Minibinder mutants against a nuclear transport factor 2 family protein

The site on this nuclear transport factor 2 family protein from Pseudomonadota posed a mixed chemical problem. A binder had to cover aliphatic and aromatic side chains spread over strands, loops and helices, while accommodating the charges and exposed backbone groups among them. All structures and outcomes described here were computed predictions, unverified by measurement.

Target sequence: MKPFRTPVPRRAALRAALAAAALALAGCAGLQPLTTEQIVGQRAEARWDELIKGDFEKAWAYTQPGFRAIVKSGDYRKRFGSGQWLGAQIHQVKCQAERCTVSVRLTSRILAPKFAGQDIVGYVEETWVREDGQWWYYQAL

Starting minibinder, 67 residues: SDEEKLRKMKKLFKKYNLSEEVIKKFMDMFEGYKAGKDPTVKDFEKLWEGFNQDAWSALQEVVEIIA

Every mutation was made in the binder, and each mutant was compared with the working design, the best sequence up to that point.

The first mutant combined Trp56Ile and Ser57Arg in helix 4. Trp56 had rested on target Leu106, Ser108, Ile120 and Val124, and Ser57 on target Phe80. With both introduced, the predicted verdict for binding was impairment. Neither new residue could be placed reliably. Loss of the broad indole ring was a plausible cause, though the arginine may have contributed.

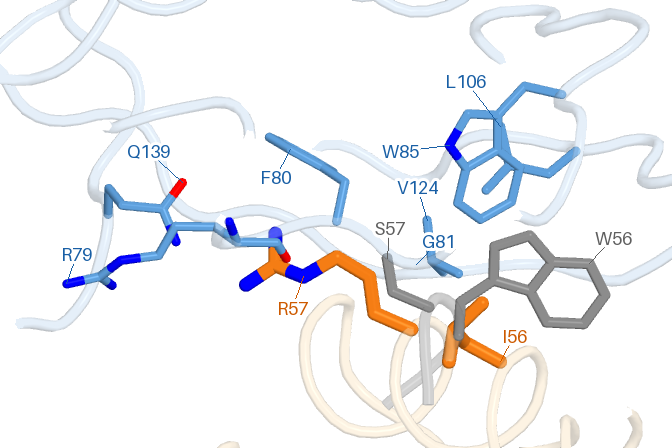
Trp56Ile and Ser57Arg near target Phe80, Trp85, Leu106 and Val124, with old side chains gray, new ones orange and target residues blue. These views use one predicted model apiece and draw its polar contacts as dashes; the description keeps to bonds found in a majority of the models.

Trp48Tyr, in helix 3, was paired with Ser57Leu. Binder Trp48 had lain along the target strand from Ile120 to Val124, and Ser57 against target Phe80. The bottom line was predicted binding about unchanged. Tyrosine covered only Ile120 through Gly122 and leucine kept Phe80, suggesting that the indole's full reach was dispensable.

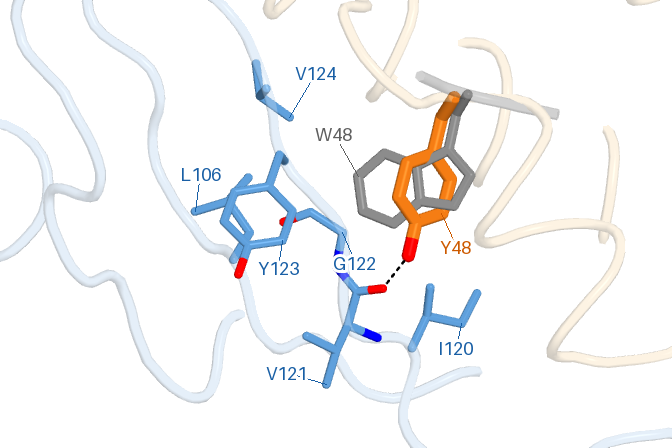
Trp48Tyr beside target Ile120 through Val124.

Gln60Leu in helix 4 came with Ala67Phe at the C terminus. Gln60 had only grazed target Gly83 and Ser108 through Ile110, while Ala67 met target Lys114 and Phe115. In simulations of the complex, this mutant was predicted to bind far more favorably, and it became the working design. Leu60 settled against target Trp85 and Ser108, Phe67 kept alanine's partners, and binder Trp48 lost its hold on the strand. Greater nonpolar burial probably helped, although neither mutation could be credited alone.

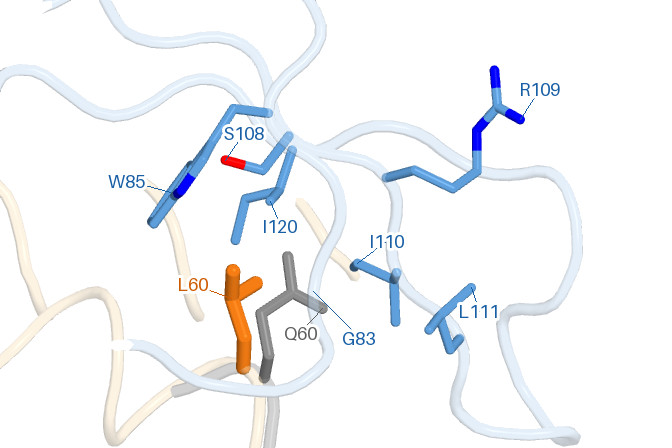
Gln60Leu among target Trp85, Ser108 and Ile110.

Asn52Ser changed a loop residue that had brushed target Val124 and Glu125. The computed verdict was impaired binding. Serine brushed the same pair, so the contacts did not explain the loss.

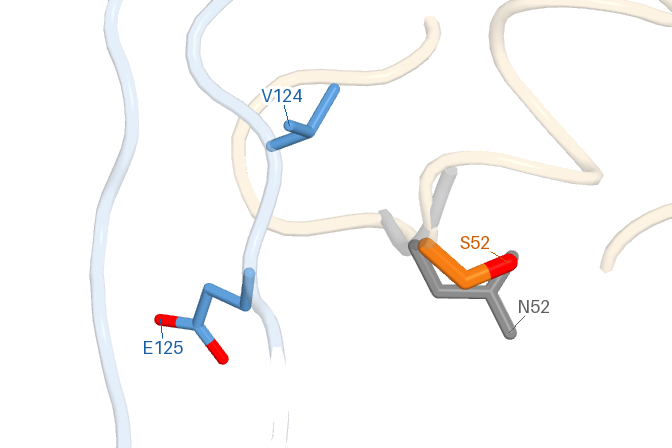
Asn52Ser next to target Val124 and Glu125.

Glu61Gln and Glu64Gln neutralized two charges on helix 4. Glu61 had touched target Gly81, while Glu64 met target Ala112 and hydrogen-bonded to Ser82. On balance, modelled binding was essentially unaffected. The glutamines kept the Gly81 contact and the Ser82 bond, neither of which appeared to need a negative charge.

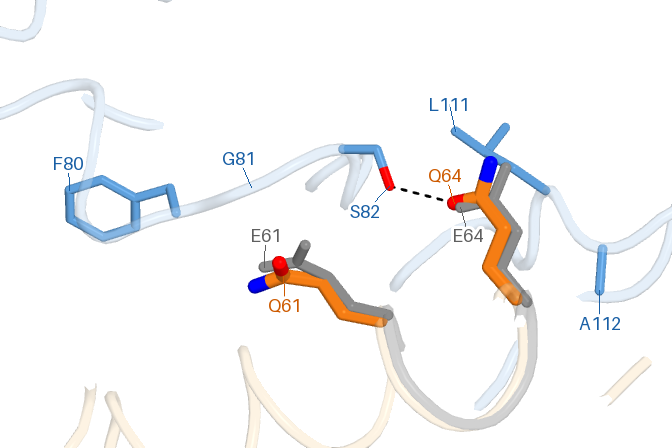
Glu61Gln and Glu64Gln near target Gly81, Ser82 and Ala112.

Trp48Ser replaced the helix 3 tryptophan, which by now had no persistent target contact. In the modelled complex, the mutant bound more favorably and was carried forward as the working design. Serine only skimmed target Gly122 and Tyr123, and a backbone hydrogen bond from binder Gly50 to target Tyr123 disappeared. The contacts did not account for the gain, though shedding a bulky, poorly seated ring may have helped.

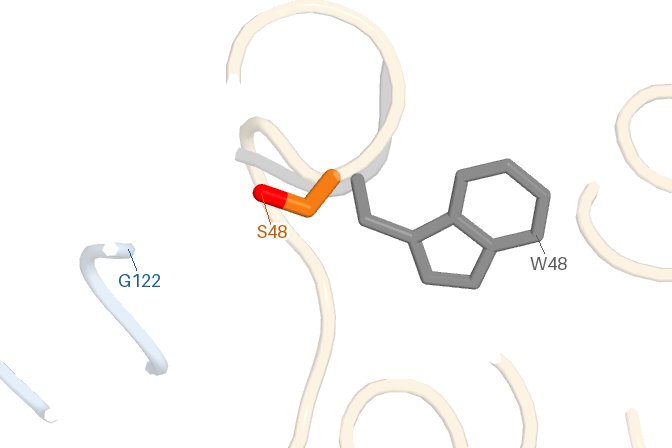
Trp48Ser beside target Gly122.

Glu45Lys in helix 3 was combined with Phe67Tyr. Glu45 had lain against target Ile120 and Val121, hydrogen-bonding to the latter's backbone, and Phe67 against target Lys114 and Phe115. With these mutations, the predicted verdict was impairment. Tyrosine retained both partners, but lysine scarcely reached the strand. Its inability to accept a backbone hydrogen bond was a likely cause, although a cost from the tyrosine hydroxyl could not be excluded.

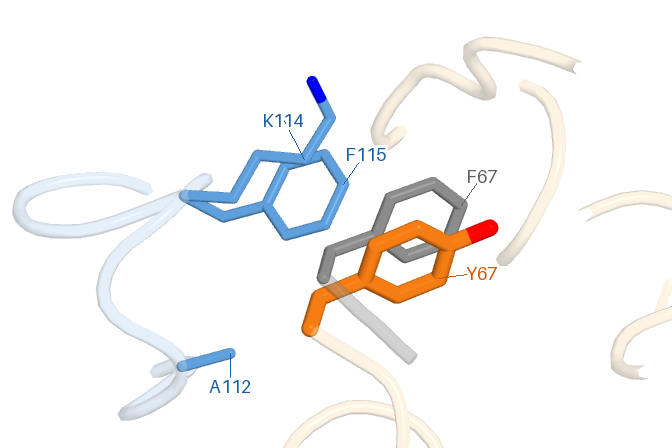
Phe67Tyr with target Ala112, Lys114 and Phe115.

Val41Ser in helix 3 accompanied Gln53Met in helix 4. Val41 had nestled among target Ile110, Gln118 and Ile120, while Gln53 hydrogen-bonded to target Arg47 and touched target Trp48. The bottom line was far poorer predicted binding. Serine made only glancing contacts, methionine met target Trp48 and Trp85 without the Arg47 bond, and binder Glu45 lost its strand contacts. Either mutation could have been responsible.

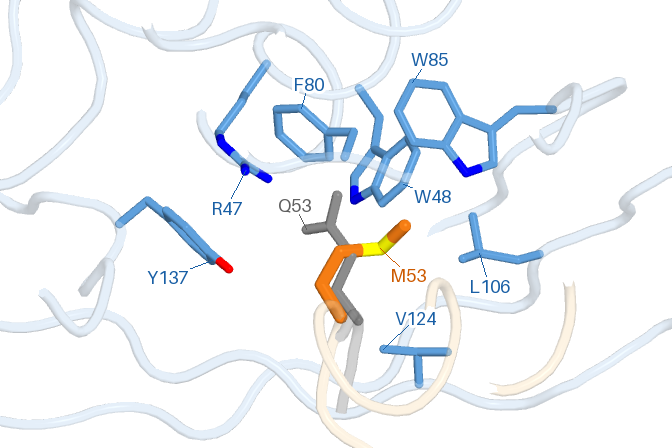
Gln53Met among target Arg47, Trp48 and Trp85.

Phe44Leu altered a helix 3 residue that had leaned on target Phe115. In complex with the target, the mutant was computed to bind about as favorably as the working design. Leucine still reached Phe115, so an aromatic ring seemed unnecessary for this hydrophobic contact.

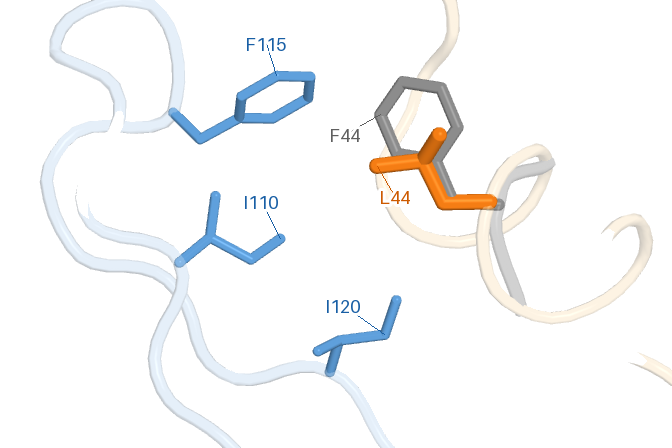
Phe44Leu near target Ile110, Phe115 and Ile120.

Phe44Val was then paired with Glu64Lys. Phe44 had contacted target Phe115, and Glu64 by now only grazed target Leu111 and Ala112. The verdict expected for binding was impairment. Valine met target Ile120 instead of Phe115, and lysine stayed peripheral. Valine may have been too short to do what leucine did, but the charge reversal was not tested separately.

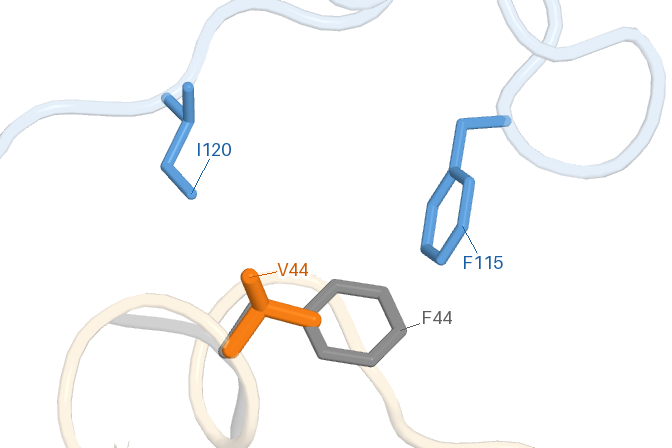
Phe44Val with target Phe115 and Ile120.

Gln53Trp replaced the glutamine that had bonded to target Arg47 and rested on target Trp48. The net result was much poorer computed binding. The indole contacted target Trp48, Phe80, Trp85 and Leu106 but made no bond to Arg47. Wider hydrophobic contact apparently could not substitute for a compact hydrogen-bond acceptor facing the arginine.

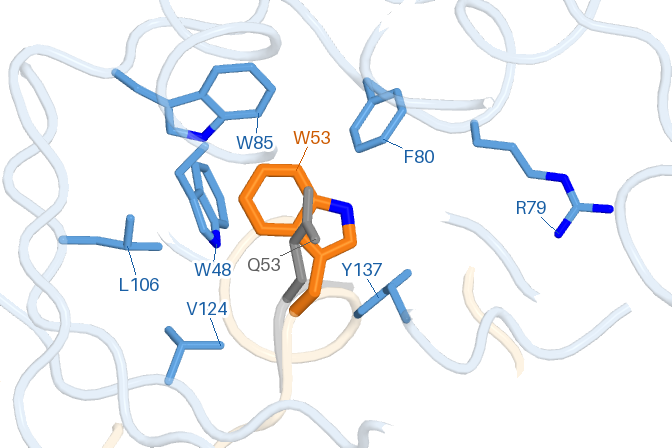
Gln53Trp among target Trp48, Phe80, Trp85 and Leu106.

Ser48Tyr and Gln53Tyr came together. Ser48 had skimmed target Gly122 and Tyr123, and Gln53 had engaged target Arg47 and Trp48. In simulations of the complex, this mutant was predicted to bind less favorably than the working design. Tyr48 found no lasting partner, while Tyr53 met the same hydrophobic cluster as Trp53 had, again without the Arg47 bond. Binder Trp56 also lost its contact with target Leu106 and its hydrogen bond to Ser108, possibly through crowding.

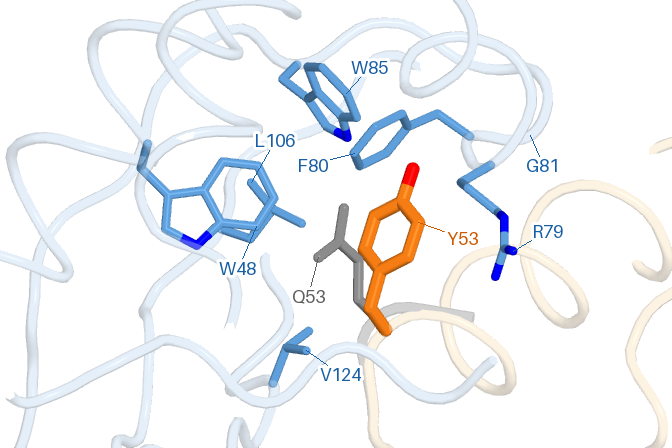
Gln53Tyr near target Trp48, Phe80, Trp85 and Leu106.

Val41Tyr enlarged the residue seated among target Ile110, Gln118 and Ile120. With it introduced, the predicted verdict was severe impairment. Tyrosine kept only Ile120, and binder Glu45 lost its bond to the target Val121 backbone. That bond had also vanished in the mutant containing Ser41, suggesting that valine's fit helped position helix 3 against the strand.

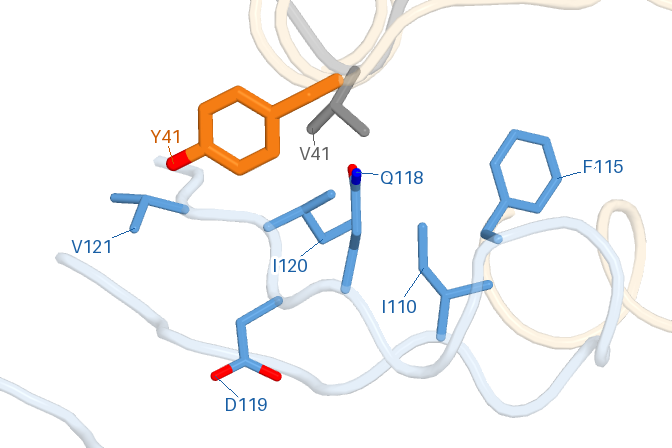
Val41Tyr among target Ile110, Gln118 and Ile120.

Asp54Thr changed a helix 4 residue in marginal contact with target Arg79. The bottom line was little change in modelled binding. Threonine had no consistent partner, implying that the aspartate's proximity to the arginine had contributed little.

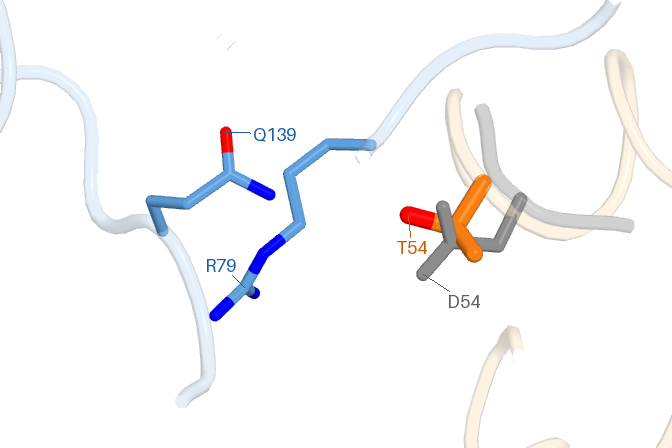
Asp54Thr near target Arg79 and Gln139.

Pro39Gln and Asn52Ser altered two loops. Pro39 had lightly touched target Lys114 and Phe115, and Asn52 target Val124 and Glu125. From the simulations, the mutant was expected to bind about as well as the working design. Both contacts stayed faint, and binder Gly50 regained its backbone bond to target Tyr123. Asn52Ser alone had been unfavorable earlier, so its effect may have depended on residue 39 or 48 of the binder.

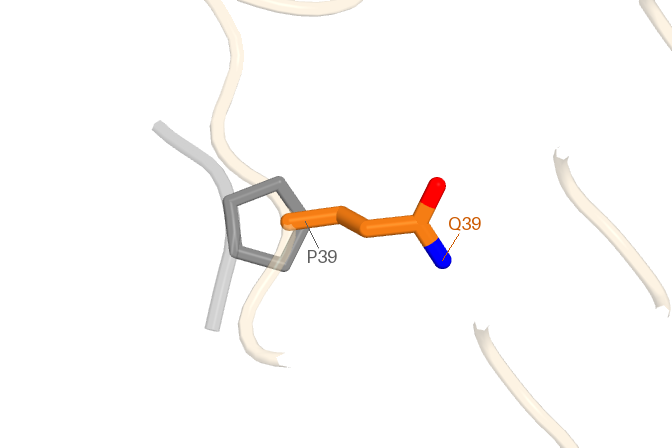
Pro39Gln, with no target residue close enough to be drawn.

Trp56Phe was combined with Val63Leu in helix 4. Trp56 had spanned target Leu106, Ser108, Ile120 through Gly122 and Val124, hydrogen-bonding to Ser108, while Val63 touched target Phe115. The computed verdict for binding was no appreciable change. Phenylalanine kept all but Ser108 and Val121, and leucine merely grazed target Ile110 and Ala112. A smaller aromatic ring seemed sufficient, at least in this pairing.

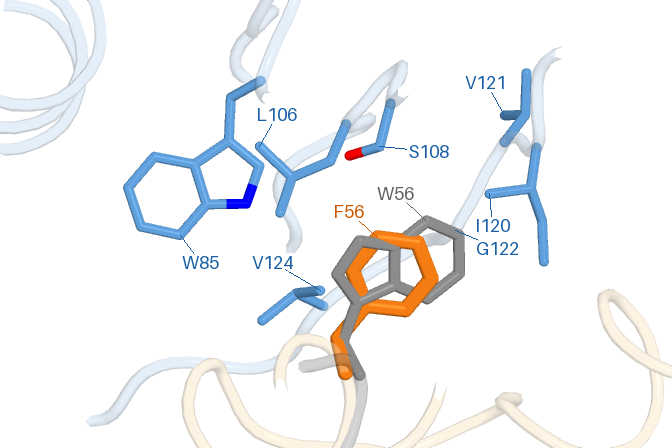
Trp56Phe with target Leu106, Ser108, Ile120 and Val124.

Phe67Leu replaced the terminal ring that had lain against target Lys114 and Phe115. The bottom line was poorer predicted binding. Leucine held Phe115 but lost Lys114, suggesting that a flat ring covered this loop more fully.

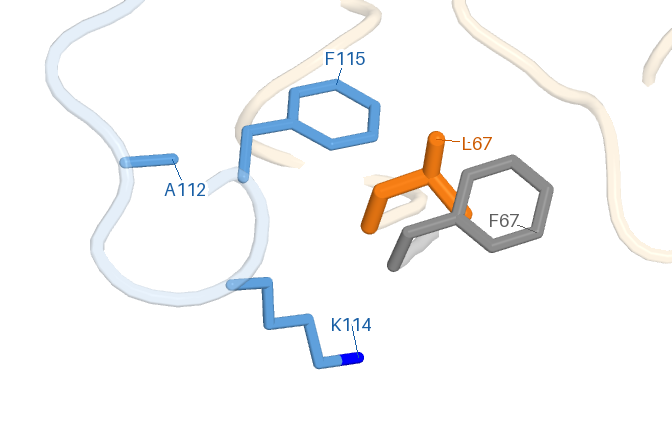
Phe67Leu beside target Ala112, Lys114 and Phe115.

The best design overall carried Trp48Ser, Gln60Leu and Ala67Phe, and was predicted to bind far better than the starting sequence, with a confidently modelled interface.

Final sequence: SDEEKLRKMKKLFKKYNLSEEVIKKFMDMFEGYKAGKDPTVKDFEKLSEGFNQDAWSALLEVVEIIF

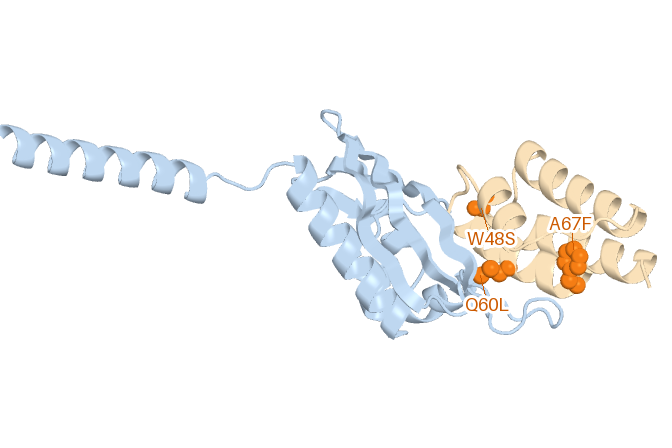
The final complex, with the target pale blue, the binder pale orange and side chains that differ from the start as orange spheres.

Taken together, the predictions favored nonpolar side chains sized to each patch. On the binder, this meant a compact valine at 41 against target Ile110 and Ile120, an aromatic ring at 56 across the target strands, and phenylalanine or leucine at 44 reaching target Phe115. Leucine at 60 by target Ser108 and phenylalanine at 67 on target Lys114 and Phe115 jointly gave the largest predicted gain.

The predictions also favored two hydrogen-bond acceptors, binder Glu45 for the target Val121 backbone and binder Gln53 for target Arg47, along with a small serine at binder position 48. Removing the charge at binder position 54, or at 61 and 64 together, was tolerated. The changes to avoid, some seen only in paired mutations, were hydrophobic or aromatic replacements at 53, serine or tyrosine at 41, lysine at 45, valine at 44, and loss of the ring at 56 or 67.